# Designing a minibinder against a PTS EIIA domain

How can a small protein cover a surface that is part oily and part charged? The site on this target, a PTS EIIA type-2 domain-containing protein from Bacillota, mixes isoleucines and methionines with histidines, an arginine and several glutamates. A binder has to bury the hydrocarbon while leaving the polar groups a partner or access to water.

Target sequence: MIEQLFTAQTVAVDVPARDWEEAVRFGGALLAASGAAEERYGEAMVETVKSIGSYIVIAPGLAMPHARPECGAKRLGMAFVRLAHPVPFGNEEYDPVDLLVFLCAPDHNSHISAIAELMELIEDEAFLTRVRAGMSKDEILDDIRKKEFSAS

Starting binder, 84 residues: GPKLFNFKLKNRDNLKKQFEEFKKDMRKQMKESPEVTEEYVKKAEKLFKKVDERLDNPDADLEKTRIAIKMINWIYITPLVLPQ

This is the structural model for those sequences.
Amino acid sequence: MIEQLFTAQTVAVDVPARDWEEAVRFGGALLAASGAAEERYGEAMVETVKSIGSYIVIAPGLAMPHARPECGAKRLGMAFVRLAHPVPFGNEEYDPVDLLVFLCAPDHNSHISAIAELMELIEDEAFLTRVRAGMSKDEILDDIRKKEFSAS
Amino acid sequence: GPKLFNFKLKNRDNLKKQFEEFKKDMRKQMKESPEVTEEYVKKAEKLFKKVDERLDNPDADLEKTRIAIKMINWIYITPLVLPQ
Repeated sequence: MIEQLFTAQTVAVDVPARDWEEAVRFGGALLAASGAAEERYGEAMVETVKSIGSYIVIAPGLAMPHARPECGAKRLGMAFVRLAHPVPFGNEEYDPVDLLVFLCAPDHNSHISAIAELMELIEDEAFLTRVRAGMSKDEILDDIRKKEFSAS
Repeated sequence: GPKLFNFKLKNRDNLKKQFEEFKKDMRKQMKESPEVTEEYVKKAEKLFKKVDERLDNPDADLEKTRIAIKMINWIYITPLVLPQ
């Protein structure tokens, strides 16, 4: 399911964000441009990070920014971002962050199903290592599209 | 309100204990939340079972298991604690 949510418009590499706010807003802009979210969703994700801190950094160098559906989620959407340079998010264990996976979902059921499949992607250490080694956007899309997700 | 769990990594037994506390709290919140459907509960319990199997398997990667728990916690946090 989630492999279809990543497109040429929602995968970006070597993104020149100067800090975590720019990185999160960039992902929000990708979701908005794809039609999955309203433009205000990016700011909602920034406010979430300000509110609950670095809980969104869930693995070494990887953050998963998110906001409530009511903050402008229109349909299930995802974005994948590799930063040009790692940035701190304030997580003592996992900083700095160079990879971000963005999620928006219009309802709770879509939300939990998307997370289950995303777990399989995030646990694929070989994939993440290849991404960090300099995969192009098209190579990232191809790898994601070839992955067989078993969660649901 | 809901708890914010840290899941500090010390050892497998400690992580199992933290996850048991988390599951207890999440089950309570799901039962008390009128917007939570039976399908949501079924999917949450399926994720819990997958993690429990990893925690009970001494050969399973403990750091990967902890990451999975943090993602489930993220599901739990999002609908119940995040500002609107």

The structures are computed, and every change in binding reflects how a predictive model rates the interface, so nothing here is measured. Each step makes one or two swaps in the current lead, the best design so far, and is compared with it.

## Step 1: L4F

What happens when L4, in a loop near the binder's N-terminus, becomes phenylalanine?

Prediction: The swap is harmless, and the starting design remains the current lead. Leucine rests against target Y55, and so does phenylalanine. The aromatic ring finds no additional partner.

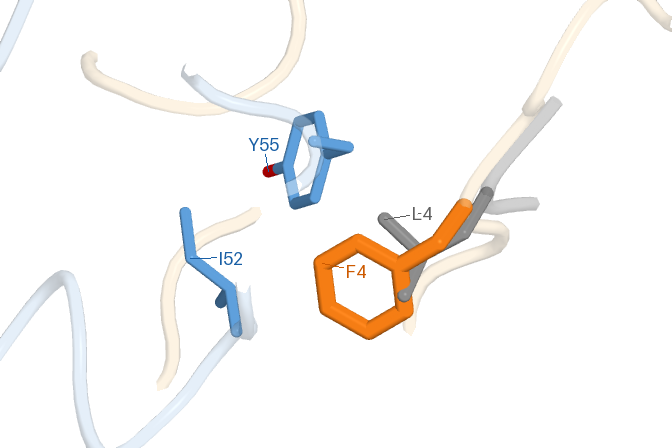
L4F near target I52 and Y55, with the old side chain in gray, the new one in orange and target residues in blue. The close-ups each come from a single predicted structure, whose polar contacts are dashed; the text goes by what most predictions agree on, which may be fewer bonds.

## Step 2: K70A

How does the binder fare with K70, in its third helix, cut back to alanine?

Prediction: Affinity is expected to hold steady, so K70 stays. Lysine lies against target I58 and Y94, whereas alanine reaches only I58. Binder R66 loses its salt bridge to target E93 but gains a hydrogen bond to the backbone of I58, which may compensate.

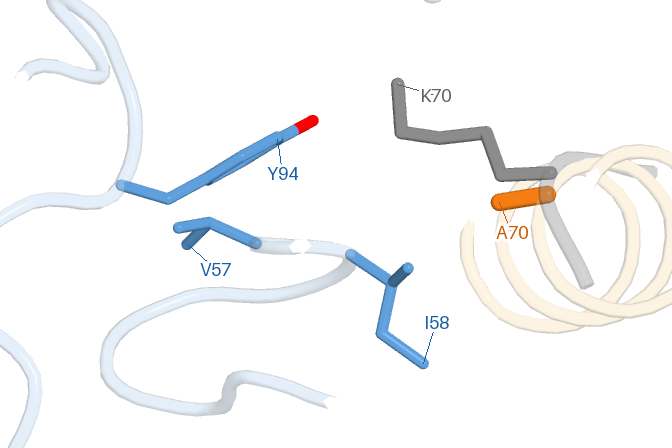
K70A with target V57, I58 and Y94.

## Step 3: P79V

What follows from replacing P79, at the end of the third helix, with valine?

Prediction: The variant comes out ahead and becomes the current lead. Both residues touch target H108 and make a backbone hydrogen bond to target R68, so the differences lie nearby. Binder E35 gains a salt bridge to R68, the backbone of binder Y40 bonds to target N109, and binder I77 meets target I52, although binder L82 loses some packing. Removing proline's rigid ring may let this region settle more favorably.

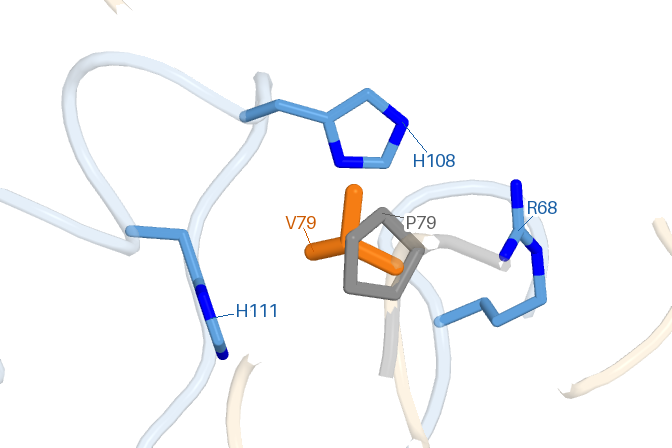
P79V with target R68, H108 and H111.

## Step 4: A68K

What does lysine do in place of A68 in the binder's third helix?

Prediction: It leaves predicted affinity about the same and is not kept. Lysine preserves alanine's contact with target M119 and adds a salt bridge to target E123. However, binder R54 loses its own bridge to E123, so one ion pair seems simply to replace another.

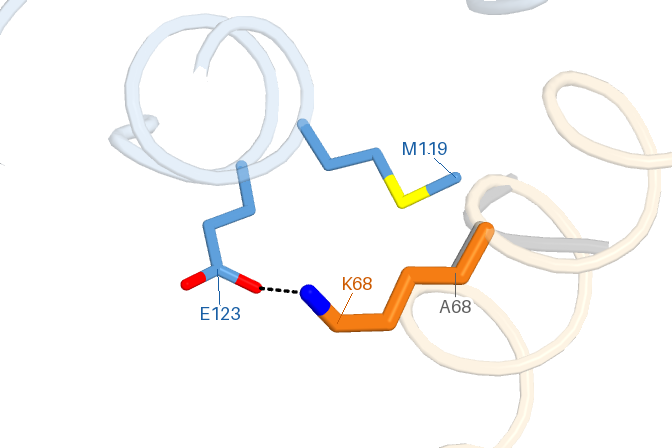
A68K with target M119 and E123.

## Step 5: Y40L and L82N

What if Y40 in the binder's second helix becomes leucine while L82 in its tail becomes asparagine?

Prediction: Predicted affinity falls, and both swaps are dropped. L40 still touches target H108 and I112 but lacks the backbone hydrogen bond to N109. N82 only grazes target I52 and R68, without the backbone bond that L82 makes to R68. Binder E35 and T78 also lose their bonds to that arginine. Loosening around R68 is a plausible cause, though neither swap can be blamed individually.

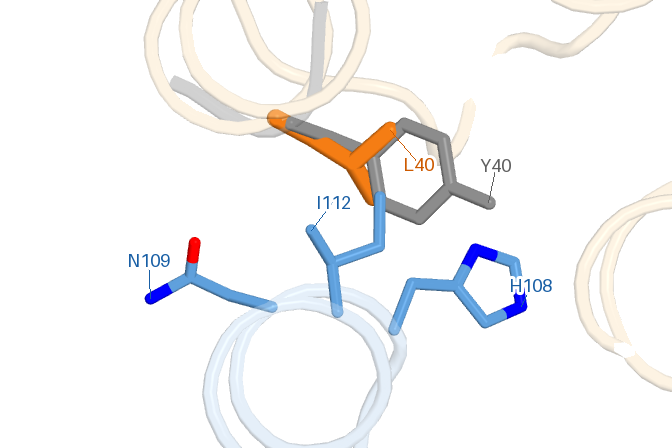
Y40L with target H108, N109 and I112.

## Step 6: K10E and M71L

How do K10E, in a binder loop, and M71L, in the third helix, work together?

Prediction: The pair is harmless, and the current lead stands. Position 10 has no lasting target contact with either charge. M71 nestles among target I58, M64, I115, L118, M119 and I122, while the shorter leucine retains M64, I115 and M119. That partial hydrophobic fit appears sufficient, even with the bridge from binder E35 to target R68 gone.

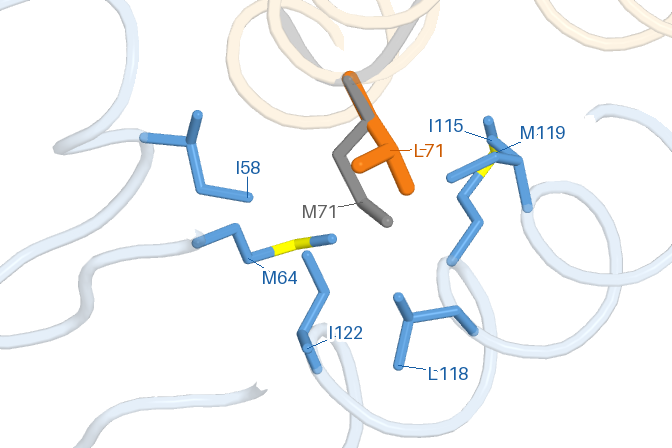
M71L with target I58, M64, I115, L118, M119 and I122.

## Step 7: A44R

What is the effect of arginine in place of A44 in the second helix?

Prediction: The swap is predicted to be harmful and is discarded. Alanine only brushes target I112, whereas arginine presses against it. Meanwhile, binder E35 loses its bridge to target R68, and binder Y40 its backbone bond to target N109. A long, charged side chain beside a hydrophobic residue may disturb the surrounding fit.

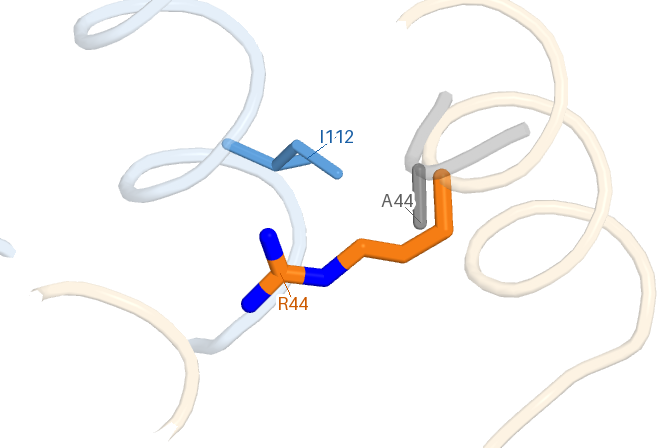
A44R beside target I112.

## Step 8: E63L

What happens when E63, early in the third helix, becomes leucine?

Prediction: The variant comes out level, so E63 remains. Glutamate hydrogen-bonds to target Y94 but sits near the like charge of target E93. Leucine makes no persistent contact, and binder K70 loses a salt bridge to E93. Relief from repulsion may offset the lost attractions.

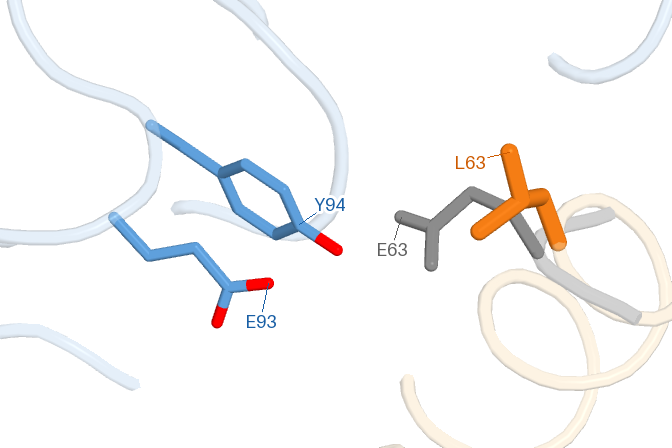
E63L with target E93 and Y94.

## Step 9: I67V

How does the third helix respond when I67 is shortened to valine?

Prediction: Predicted affinity is essentially unchanged, and I67 is retained. Both branched side chains touch target A59, suggesting that isoleucine's extra carbon contributes little.

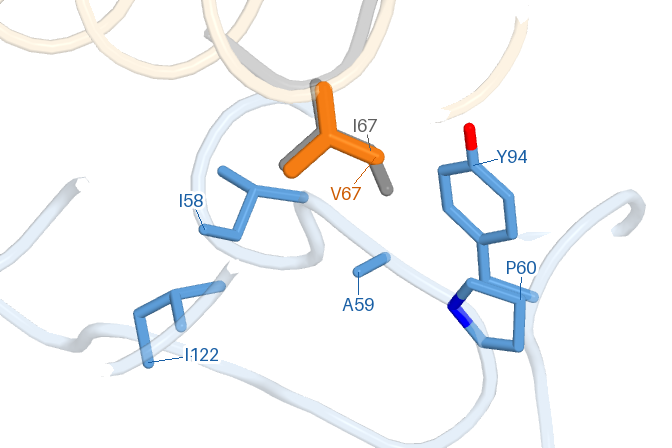
I67V with target I58, A59, P60, Y94 and I122.

## Step 10: L4Q

What does a polar glutamine do in place of the binder's L4?

Prediction: The swap is neutral and is not carried forward. In the current lead, leucine scarcely reaches target Y55, while glutamine lies against it and forms a hydrogen bond. Other contacts shift both ways: binder W74 and V79 meet target H111, but binder T78 loses its backbone bond to target R68. The new bond brings no net advantage.

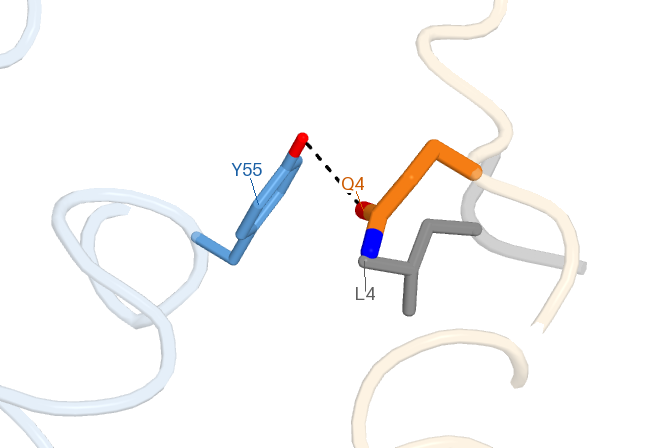
L4Q beside target Y55.

## Step 11: K43R and M71P

What comes of pairing K43R in the second helix with M71P in the third?

Prediction: This design comes out behind, and neither swap is kept. Like lysine, R43 touches target I112 and hydrogen-bonds to S113. P71, however, keeps only M119 from methionine's hydrophobic pocket on the target. Proline also lacks the backbone NH that a helix uses for hydrogen bonding. It is the likelier culprit, although it is not tested alone.

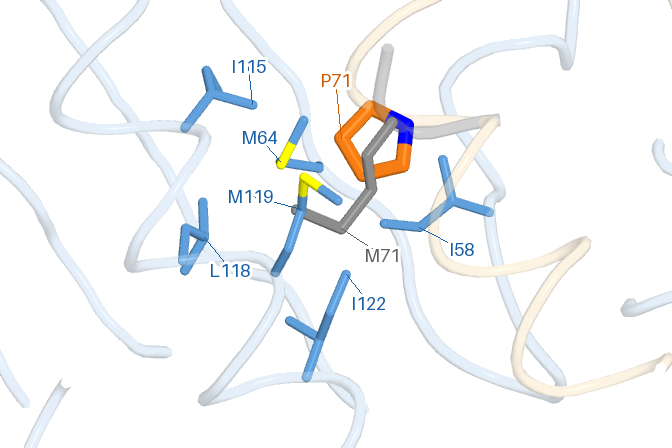
M71P with target I58, M64, I115, L118, M119 and I122.

## Step 12: L4I

How does isoleucine compare with the binder's L4?

Prediction: The swap is harmless, and leucine stays. The faint contact with target Y55 disappears, while binder W74 gains one with target H111. With phenylalanine and glutamine also neutral, position 4 appears to matter little.

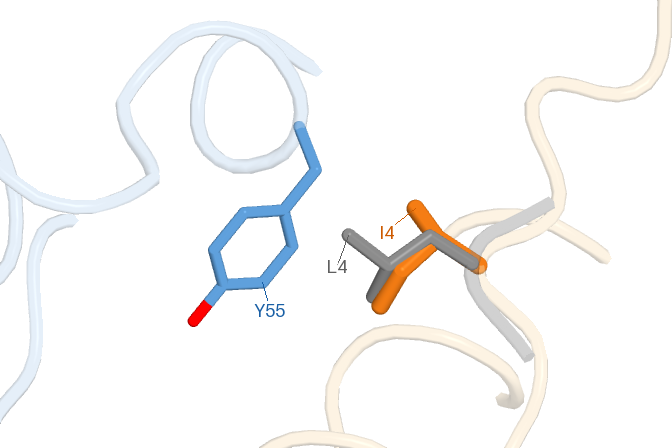
L4I near target Y55.

## Step 13: M71L and V79L

What if M71 and V79, both in the third helix, become leucine?

Prediction: Predicted affinity neither rises nor falls appreciably, so the current lead stands. L71 touches target I58, M64, I115 and M119 but misses L118 and I122. L79 keeps valine's contacts with target R68 and H108 and adds P69 and H111, while binder K50 gains a salt bridge to target E120. The gains and losses may cancel, or may all be minor.

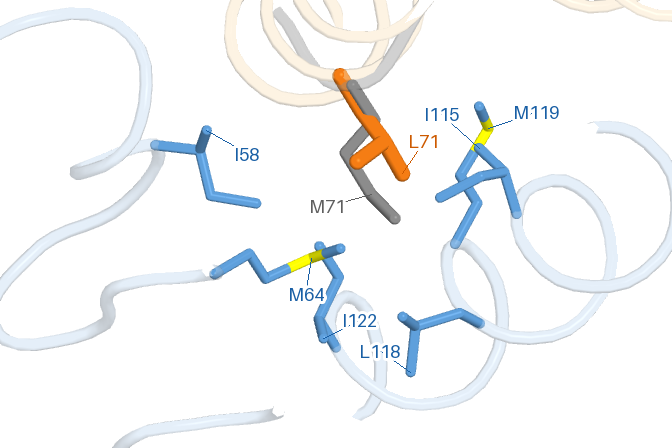
M71L with target I58, M64, I115, L118, M119 and I122.

## Step 14: R66Y

What follows when R66 in the third helix becomes tyrosine?

Prediction: Predicted affinity increases, making this the current lead. Arginine forms a salt bridge with target E93 and a hydrogen bond with Y94. Tyrosine instead lies against E93 and hydrogen-bonds to it. Binder E63 loses both its bond to Y94 and its unfavorable closeness to E93, and binder K64 reaches target E123. Packing and reduced repulsion may together outweigh an ion pair.

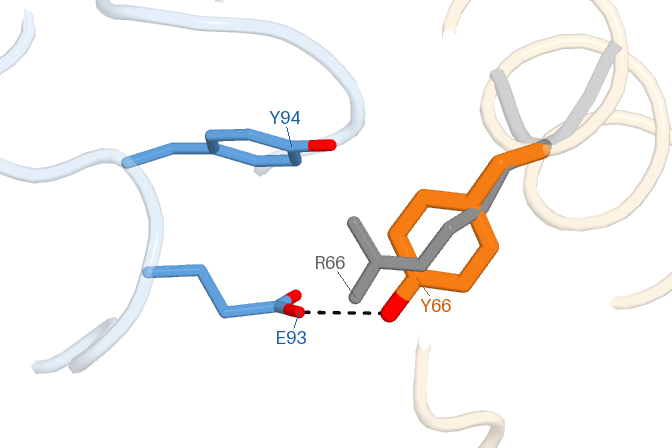
R66Y with target E93 and Y94.

## Step 15: E39K

What does reversing the charge of E39 in the second helix do?

Prediction: The variant ties with the current lead and is set aside. Either side chain rests against target N109, which is uncharged and plausibly indifferent to the reversal. Binder L82 gains packing against target R68 without evident benefit.

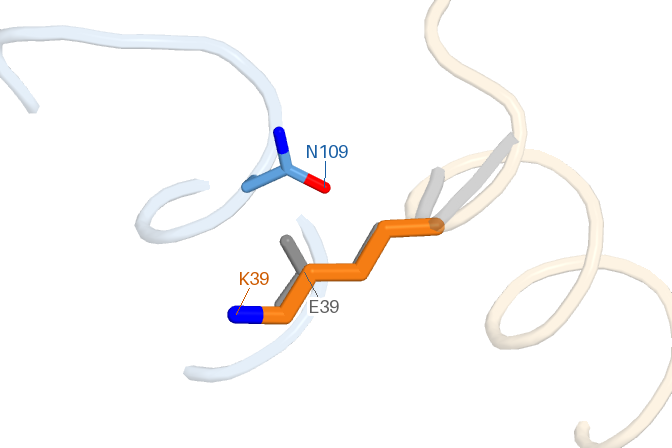
E39K beside target N109.

## Step 16: K64L and W74E

How does the binder fare with K64L and W74E together in the third helix?

Prediction: The pair is predicted to be helpful, and both swaps are kept. L64 touches target E123 and E125, as lysine does. W74 lies against target I56, M64 and H66 and hydrogen-bonds to the backbone of M64. E74 keeps that packing, adds target Y55 and I58, and bonds to the backbone of I56 instead. Binder E35 and L82 also gain contact with target H108 and R68, respectively. The slimmer, flexible glutamate may fit better, but the credit cannot be divided between the swaps.

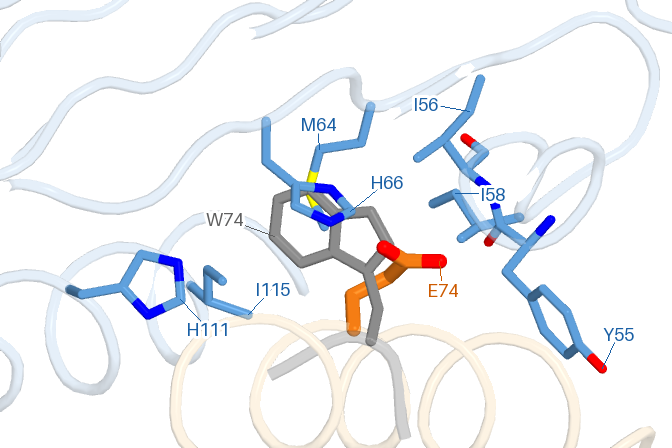
W74E with target Y55, I56, I58, M64, H66, H111 and I115.

## What the target wants from a binder

The best design carries P79V, R66Y, K64L and W74E. It comes out far ahead of the start in the prediction, and its interface is modelled with confidence.

Final sequence: GPKLFNFKLKNRDNLKKQFEEFKKDMRKQMKESPEVTEEYVKKAEKLFKKVDERLDNPDADLELTYIAIKMINEIYITVLVLPQ

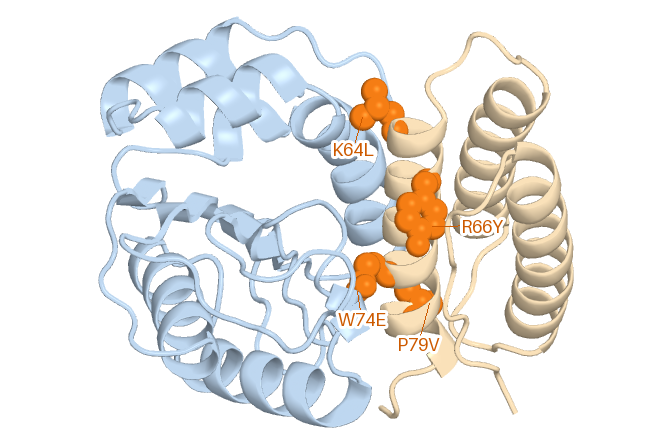
The final complex, with the target in pale blue, the binder in pale orange and side chains that differ from the start as orange spheres.

The predictions favor a hydrophobic center carried by the binder's third helix. Position 71 suits methionine or leucine against target M64, I115 and M119, and position 67 takes isoleucine or valine beside target A59. Binder L47 and I75, never varied, cover target I112.

Around that center, the models prefer tyrosine to arginine at binder position 66, facing target E93, and valine to proline at 79, where leucine also appears acceptable. Glutamate at 74, bonding to the target's backbone, is favored together with leucine at 64. Binder E35, Y40, T78, V79 and L82 hold the region around target R68, H108 and N109. Positions 4 and 39 appear permissive.

The predictions argue against arginine at binder position 44, proline at 71 (tested only with K43R), and the combination of Y40L and L82N. They also caution that an added salt bridge or hydrogen bond may bring no benefit when a neighboring one is lost.